Nanobody mutations against the small subunit of a nitrite reductase

The target is the small subunit of a bacterial nitrite reductase [NAD(P)H], or possibly one domain of it.

Target sequence: MSQDWQALCLRRDLVAHSGVVAWLDGQQIALFYLPEDEAVYAVGNRDPRSGANVIGRGILGRMAGELVVASPLYKQHFRLRDGSCVEQPAEHLPAWPARLNGETVEVCFTA

Starting nanobody: QLQLQESGPGLVKPSETLSLTCTVSGGPVSSSDTLNGWIRQPPGKGLEWIGHIYSSGSTNYNPSLENRVTISVDTSKNQFSLKLSSVTAADTAVYYCARVEFISSGRSARRYRGQGTLVTVSS

Modelled complex:
């Protein structure tokens, strides 16, 4: 499969240990930033249970050593690595590889 | 509206330097918070990011290519360029110039891509 790295926003737009929302082609992408690791994670902003665009406002935590975000509405936990839901295996967020590249934040989309 | 157009030789001999230029029309090549860069697609394969140059002049290159890549800007000609040294057949690809203009207040961007130019590395 082809891979296409897209620059979403600037590094300075990120908020440490928190989510921000960026837009690409009308799609809302929630970005979570851990500066100690130079790590950024990208998942969909739409909560699959409610349909509300709120994931970027979620609180980061760890469950069984994995980094998760808690949905603000129903408190289900999504793994930032792959978007899978801890409590409901059938629910997921889209998740994309993401990186910091100089002054920019990039995500990788599969064509 | 802003447009990008690749130009340069379509055939390059092994061990030589591939040199491409992207002409920007409908706007300045450098403006606040922009990236200008290059991607390529080898035949039958996916897109590969080559590198970019940010409006500050900072460059970032694909680590697998970085010792062979130079990206630069010529504001007097409203162009940016790619030089890829010591080419082999593996460098045969369609090369695209690309540009991203960031809109930080909305965490969004405008994206531009040229139509692409095939470069074949062959003796």
């Amino acid at each position: 499969m082809s891979q296409d790295w897209q620059a979403l926003c600037l590094r300075r737009d990120l908020v440490a240990h928190s989510g921000v929302v960026a837009w690409l082609d009308g799609q809302q992408i929630a970005l979570f930033y851990l500066p100690e690791d130079e790590a950024v994670y990208a998942v969909g902003n739409r909560d699959p249970r409610s349909g509300a665009n709120v994931i970027g406002r979620g609180i980061l935590g760890r469950m069984a050593g994995e980094l998760v975000v808690a949905s603000p509405l129903y408190k289900q936990h999504f793994r930032l690595r792959d978007g899978s839901c801890v409590e409901q295996p059938a629910e997921h967020l889209p998740a994309w590889p993401a990186r910091l590249n100089g002054e920019t934040v990039e995500v990788c989309f599969t064509a | 509206q802003l447009q990008l157009q690749e130009s340069g030789p379509g055939l390059v001999k092994p061990s030589e330097t591939l040199s491409l230029t992207c002409t920007v029309s409908g706007g300045p090549v450098s403006s606040s918070d922009t990236l200008n860069g290059w991607i390529r697609q080898p035949p039958g394969k996916g897109l590969e990011w080559i590198g970019h140059i940010y409006s500050s002049g900072s460059t970032n290159y694909n680590p697998s290519l970085e010792n062979r890549v130079t990206i630069s800007v010529d504001t007097s000609k409203n162009q940016f360029s790619l030089k890829l040294s010591s080419v082999t057949a593996a460098d045969t690809a369609v090369y695209y110039c690309a540009r991203v203009e960031f809109i930080s207040s909305g965490r969004s961007a405008r994206r531009y891509r040229g139509q692409g130019t095939l470069v074949t590395v062959s003796s």

The site on the target includes the strand residues Gln6 to Leu10, Val20 to Leu24, Asn101 and Thr104, the helical Arg12 and Asp13, and loop residues such as Asp25 and Glu103. All structures and effects on binding described here are computed, not measured, and may be mistaken. Each trial mutates the binder and is compared with the incumbent, the best design so far.

What happens when the starting design takes p.Ser30Asn in CDR1 with p.Ser104Arg and p.Gly106Ile in CDR3? It ranks better and becomes the incumbent. Binder Ser104 only grazes target Leu10, Arg12 and Asp13, whereas arginine packs against all three and forms a salt bridge with Asp13, despite the like charge of Arg12 nearby. Binder Asn60 also gains a hydrogen bond to target Asn101. Binder Asn30 makes no lasting contact and Ile106 very little, so the arginine is the likeliest contributor, though it is not isolated.

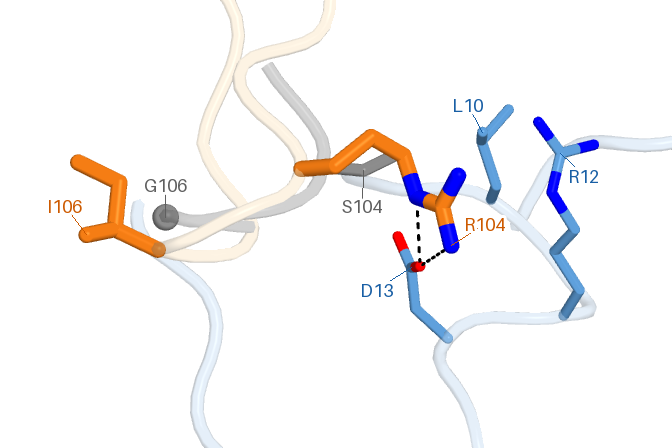
The p.Ser104Arg and p.Gly106Ile mutations, old side chains gray and new ones orange, with target Leu10, Arg12 and Asp13 in blue. Each close-up shows one of several predicted models, with close polar atoms joined by dashes; some don't hold up in repeat predictions, and the text doesn't count them.

How do p.Ile106Leu, p.Arg107Trp and p.Ser108Tyr fare in CDR3? They rank far worse, with no reliable pose. In the incumbent, binder Arg107 lies against target Cys9, Asp13 and Val20 to Ala22, and hydrogen-bonds to the backbones of Val21 and Trp23. A rigid indole probably cannot reproduce that fit, although the flanking mutations may share the blame.

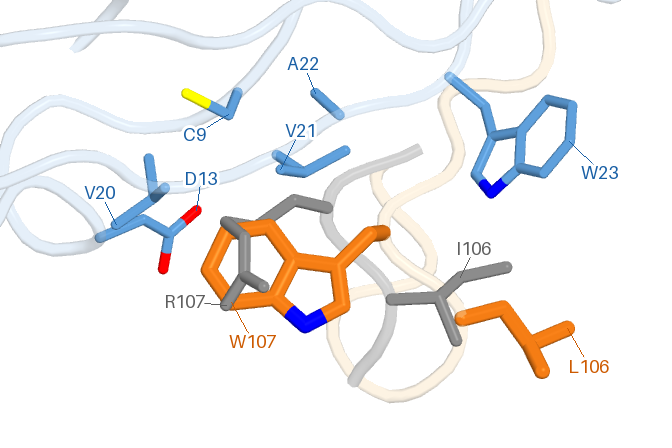
The p.Arg107Trp and p.Ile106Leu mutations with target Cys9, Asp13 and Val20 to Trp23.

What follows from p.Phe102Met, p.Arg104Phe and p.Ala109Phe? The modelled interface deteriorates sharply, and the binder cannot be placed with confidence. It gives up both the Arg104 salt bridge and the Phe102 ring, which covers target Ala7 to Leu10 and Thr104. Either loss could matter, as could the added bulk at binder position 109.

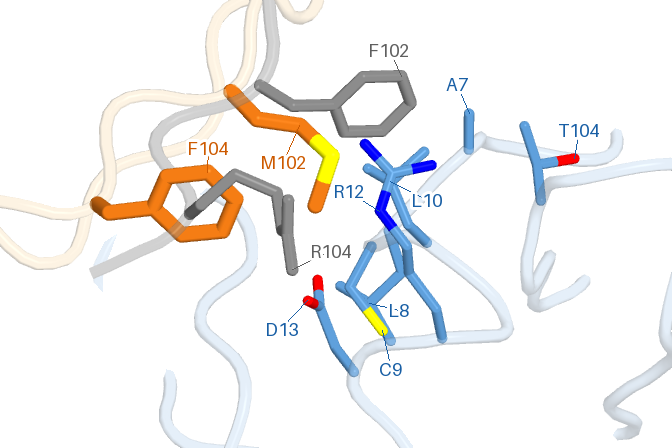
The p.Arg104Phe and p.Phe102Met mutations laid onto the earlier pose, with target Ala7 to Leu10, Arg12, Asp13 and Thr104.

Where do p.Tyr54Lys, p.Arg104Glu and p.Arg111Ile leave the design? It is predicted to bind far worse and has no dependable pose. In the incumbent, binder Tyr54 rests on target Leu10 and Glu103, and binder Arg111 hydrogen-bonds to the backbone of target Ala7. Both side chains are removed, and the new glutamate might repel target Asp13.

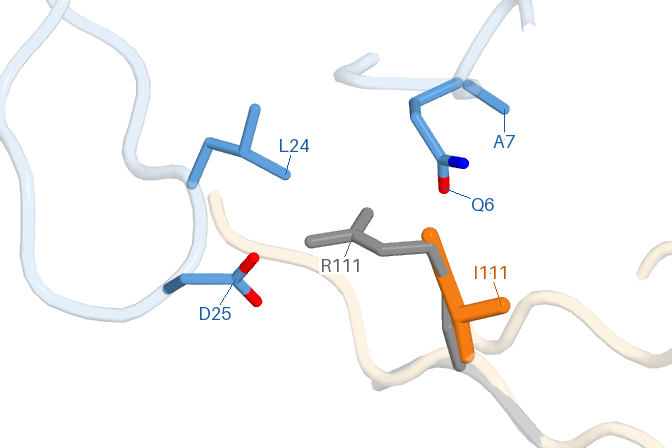
The p.Arg111Ile mutation laid onto the earlier pose, with target Gln6, Ala7, Leu24 and Asp25.

What about p.Val100Leu with p.Arg104Ser and p.Ile106Gly? The combination is far inferior by the score, and its placement is uncertain. Binder Val100 and Ile106 only brush the target, so losing the arginine's bridge to target Asp13 is a plausible cause, though the larger leucine may also fit poorly.

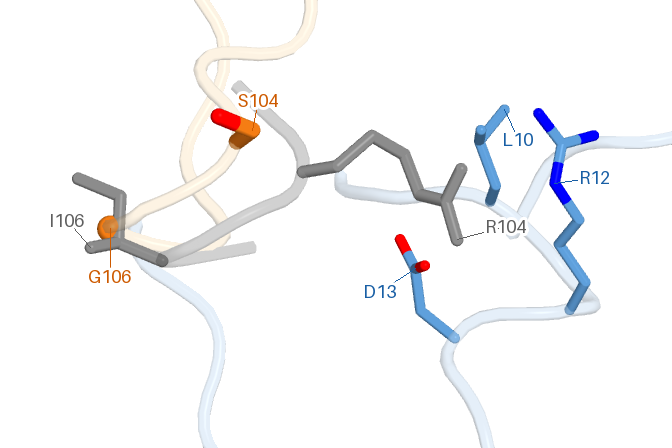
The p.Arg104Ser and p.Ile106Gly mutations laid onto the earlier pose, with target Leu10, Arg12 and Asp13.

What does p.Leu35Tyr do alone in CDR1? The modelled interface improves, and the mutation joins the incumbent. Leucine scarcely reaches target Thr104, while the longer tyrosine packs against it. Binder Tyr54 also gains a hydrogen bond to that threonine, which suggests a snugger fit on this side of the site.

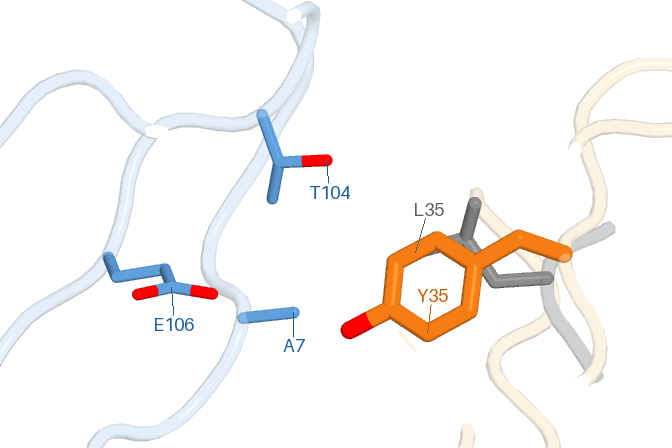
The p.Leu35Tyr mutation with target Ala7, Thr104 and Glu106.

How does the design respond to p.Arg111Ser? It ranks far worse. In this incumbent, binder Arg111 packs against and hydrogen-bonds to target Gln6, and forms a salt bridge with target Asp25. The variant adopts a different pose, with the serine meeting target Leu8 and Trp23 instead. The long, charged side chain seems to help set the binder's orientation.

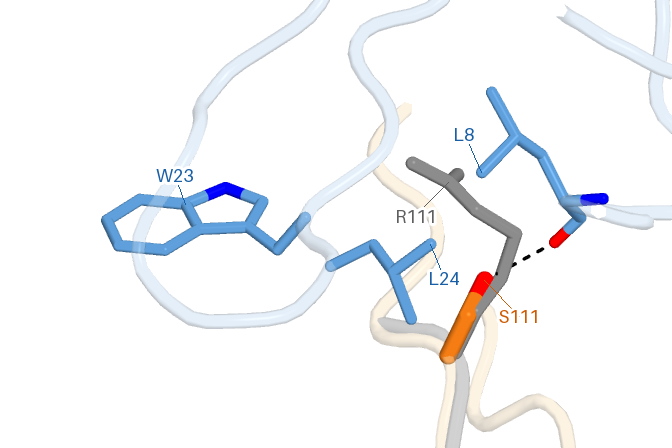
The p.Arg111Ser mutation with target Leu8, Trp23 and Leu24, the old binder laid onto the new pose.

What is the effect of p.Arg104Tyr by itself? It is predicted to be strongly deleterious, leaving no credible pose. Tyrosine could in principle cover target Leu10, but it cannot form a salt bridge with target Asp13. This single mutation suggests that the position needs arginine's charge or flexible reach, beyond mere bulk.

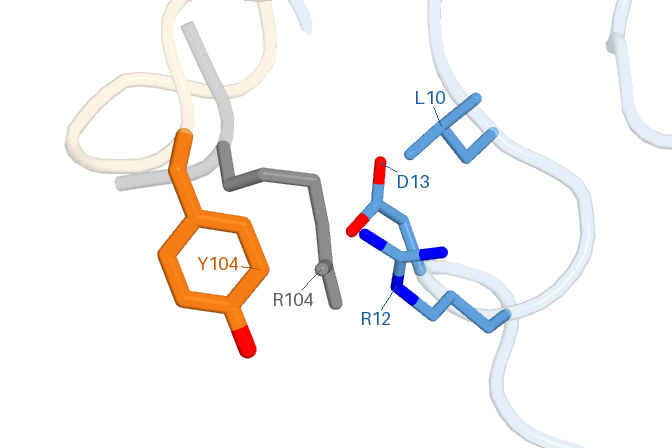
The p.Arg104Tyr mutation with target Leu10, Arg12 and Asp13.

And p.Arg111Phe by itself? This variant is predicted to bind far worse, and its pose is unresolved. A phenyl ring offers neither a hydrogen bond to target Gln6 nor a charge for target Asp25. Taken with the serine result, this points to a need for both length and polar chemistry.

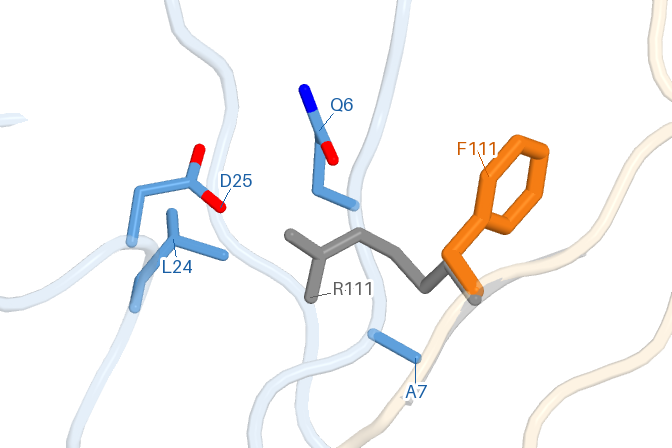
The p.Arg111Phe mutation laid onto the earlier pose, with target Gln6, Ala7, Leu24 and Asp25.

What comes of combining p.Tyr35Leu, p.Arg104Ser and p.Ile106Gly? The modelled interface deteriorates greatly. Leucine still packs against target Thr104, but serine only skims target Leu10 and Arg12, and the bridge to Asp13 is gone. Binder Tyr54 and Asn60 lose hydrogen bonds as well. New contacts, including a hydrogen bond from binder Ser58 to target Glu103, apparently do not compensate.

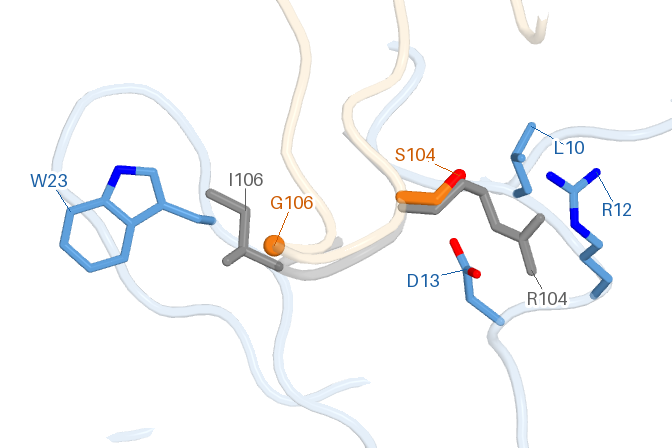
The p.Arg104Ser and p.Ile106Gly mutations with target Leu10, Arg12, Asp13 and Trp23.

How does p.Tyr35Leu fare alongside p.Pro28Ser? The pair is predicted to be about neutral, and the incumbent stays. Binder position 28 has no stable target contact either way, leucine only grazes target Thr104, and binder Leu47 loses its packing against target Asp4. Unless the serine offsets a loss, binder Tyr35 matters less than its earlier gain implies.

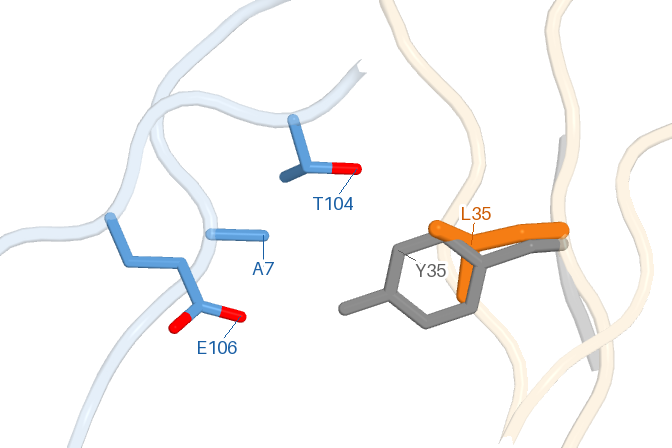
The p.Tyr35Leu mutation with target Ala7, Thr104 and Glu106.

What if p.Ser56Thr accompanies p.Arg104Tyr? The design ranks far worse and cannot be positioned reliably. Binder Ser56 has no regular partner on the target, and the result matches the tyrosine alone, so losing the arginine's contacts is probably explanation enough.

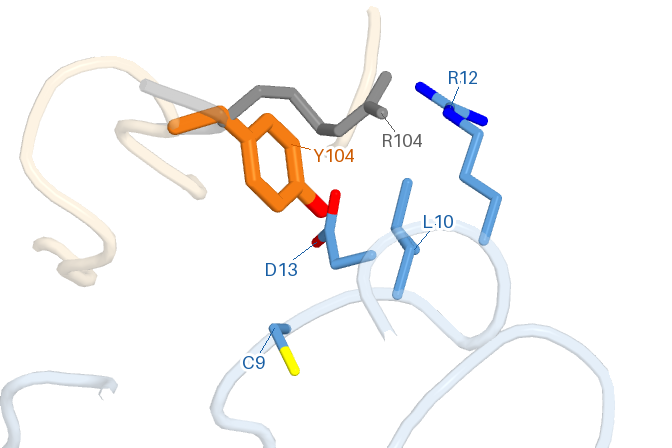
The p.Arg104Tyr mutation with target Cys9, Leu10, Arg12 and Asp13.

What do p.Ser32Glu in CDR1 and p.Ser55Asp in CDR2 do together? The pair is superior by the score, and both enter the incumbent. Neither position contacts the target steadily before or after, and binder Leu47 loses its packing against target Asp4. The binder gains negative charge, but the contacts do not explain the improvement.

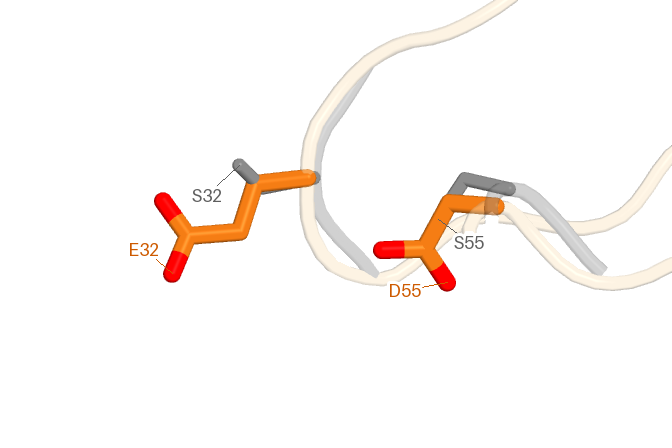
The p.Ser32Glu and p.Ser55Asp mutations, with no target residue close enough to draw.

How does a trial of p.Tyr54Lys, p.Arg104Tyr and p.Arg111Leu turn out? The variant is far inferior by the score, without a trustworthy pose. It removes the arginines that pair with target Asp13 and Asp25, plus the tyrosine that hydrogen-bonds to target Glu103 and Thr104. Since p.Arg104Tyr is very costly alone, the share of the other mutations is unclear.

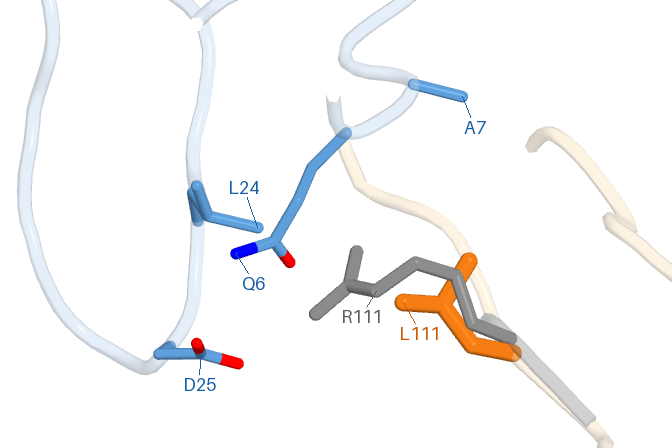
The p.Arg111Leu mutation laid onto the earlier pose, with target Gln6, Ala7, Leu24 and Asp25.

What results from p.Arg104Ser, p.Ile106Gly and p.Arg111Tyr? Binding is predicted to be far worse. The pose changes, and binder positions 104 and 106 make no sustained contact. Binder Tyr111 settles against target Cys9, Asp13 and Ala22, where binder Arg107 sits in the incumbent. These new contacts seem a poor exchange for the lost salt bridges.

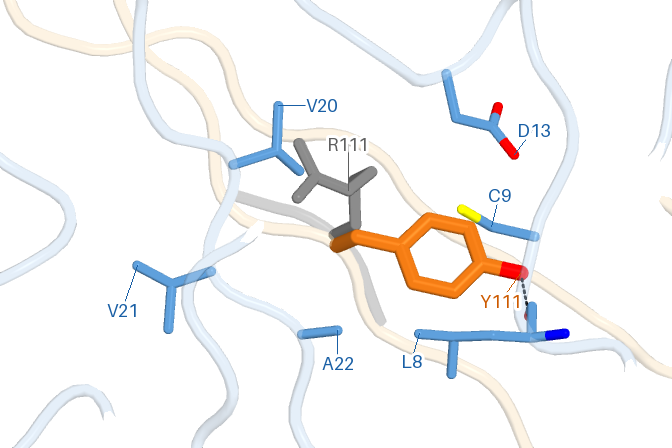
The p.Arg111Tyr mutation with target Leu8, Cys9, Asp13 and Val20 to Ala22, the old binder laid onto the new pose.

How do p.Asp33Phe and p.Ala109Ile compare with the incumbent? They rank far worse. Binder Asp33 loses its salt bridge with target Arg12, and position 109 its faint contact with target Ala7 and Leu8. The pose shifts, neither new side chain engages steadily, and binder Tyr54 loses its hydrogen bonds to target Thr104. Lost charge pairing or crowding could be responsible.

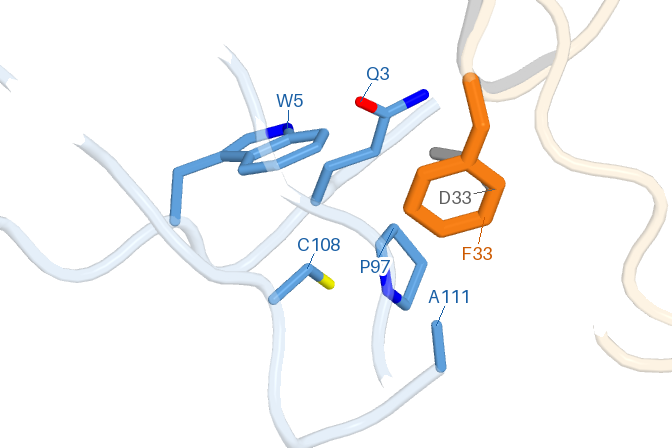
The p.Asp33Phe mutation with target Gln3, Trp5, Pro97, Cys108 and Ala111, the old binder laid onto the new pose.

What does p.Tyr54His do in CDR2? It is predicted to be highly deleterious. Tyrosine packs against target Glu103 and hydrogen-bonds to its backbone and to both the backbone and side chain of target Thr104. Histidine holds none of these contacts, perhaps because it is too short. Binder Asn60 also loses its bond to the backbone of target Asn101, and a new salt bridge from binder Arg113 to target Asp4 does not rescue the design.

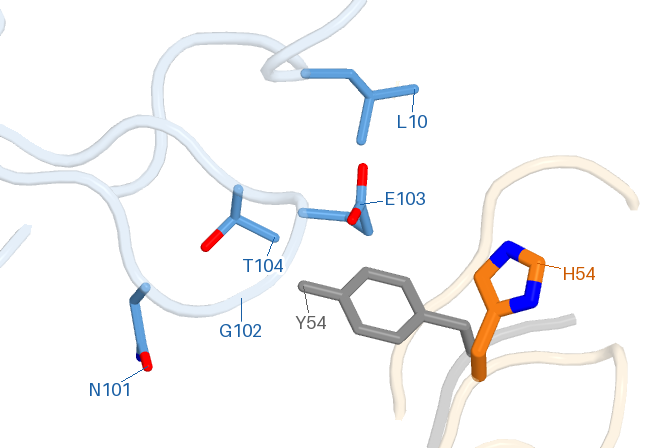
The p.Tyr54His mutation with target Leu10 and Asn101 to Thr104.

What happens with p.Arg104Trp, p.Ser108Asp and p.Arg111Lys? The modelled interface deteriorates severely, and no convincing pose emerges. Tryptophan has no charge for target Asp13, and the new aspartate may sit poorly near hydrophobic target Leu8 and Trp23. Lysine keeps a positive charge, but this trial cannot show whether it would serve alone.

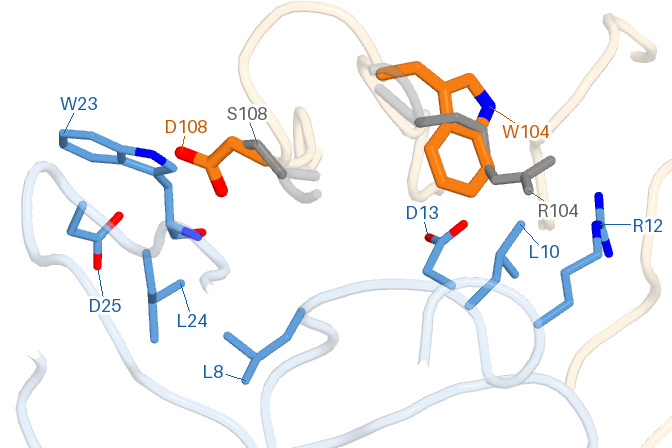
The p.Arg104Trp and p.Ser108Asp mutations laid onto the earlier pose, with target Leu8, Leu10, Arg12, Asp13 and Trp23 to Asp25.

Which design is best overall? It carries p.Ser30Asn, p.Ser32Glu, p.Leu35Tyr, p.Ser55Asp, p.Ser104Arg and p.Gly106Ile. It ranks far better than the start, and its interface is predicted with confidence.

Final nanobody: QLQLQESGPGLVKPSETLSLTCTVSGGPVNSEDTYNGWIRQPPGKGLEWIGHIYDSGSTNYNPSLENRVTISVDTSKNQFSLKLSSVTAADTAVYYCARVEFIRSIRSARRYRGQGTLVTVSS

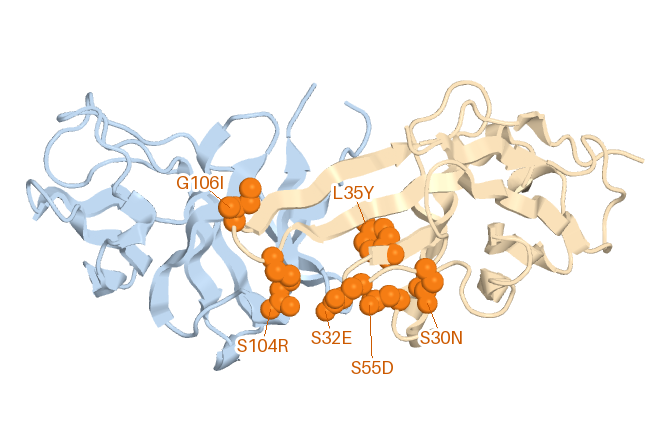
The final complex, target pale blue and binder pale orange, with side chains that differ from the start as orange spheres.

What does this target want from a binder? The predictions favor long, positive side chains in CDR3: Arg104 for target Asp13, and Arg111 for target Gln6 and Asp25. They also favor binder Tyr54, whose ring and hydroxyl suit target Glu103 and Thr104. Single mutations support each of these choices.

Contacts and combined mutations suggest keeping binder Phe102 over target Ala7, Cys9 and Leu10, binder Arg107 along target Val20 to Trp23, and acidic binder Asp33 opposite target Arg12. Binder Trp49 and Asn60 meet target Asn101 but are untested, while binder Tyr35 looks helpful without being essential. The predictions disfavor trading the interface arginines for aromatic or short side chains, or shortening binder Tyr54, even when new contacts appear elsewhere.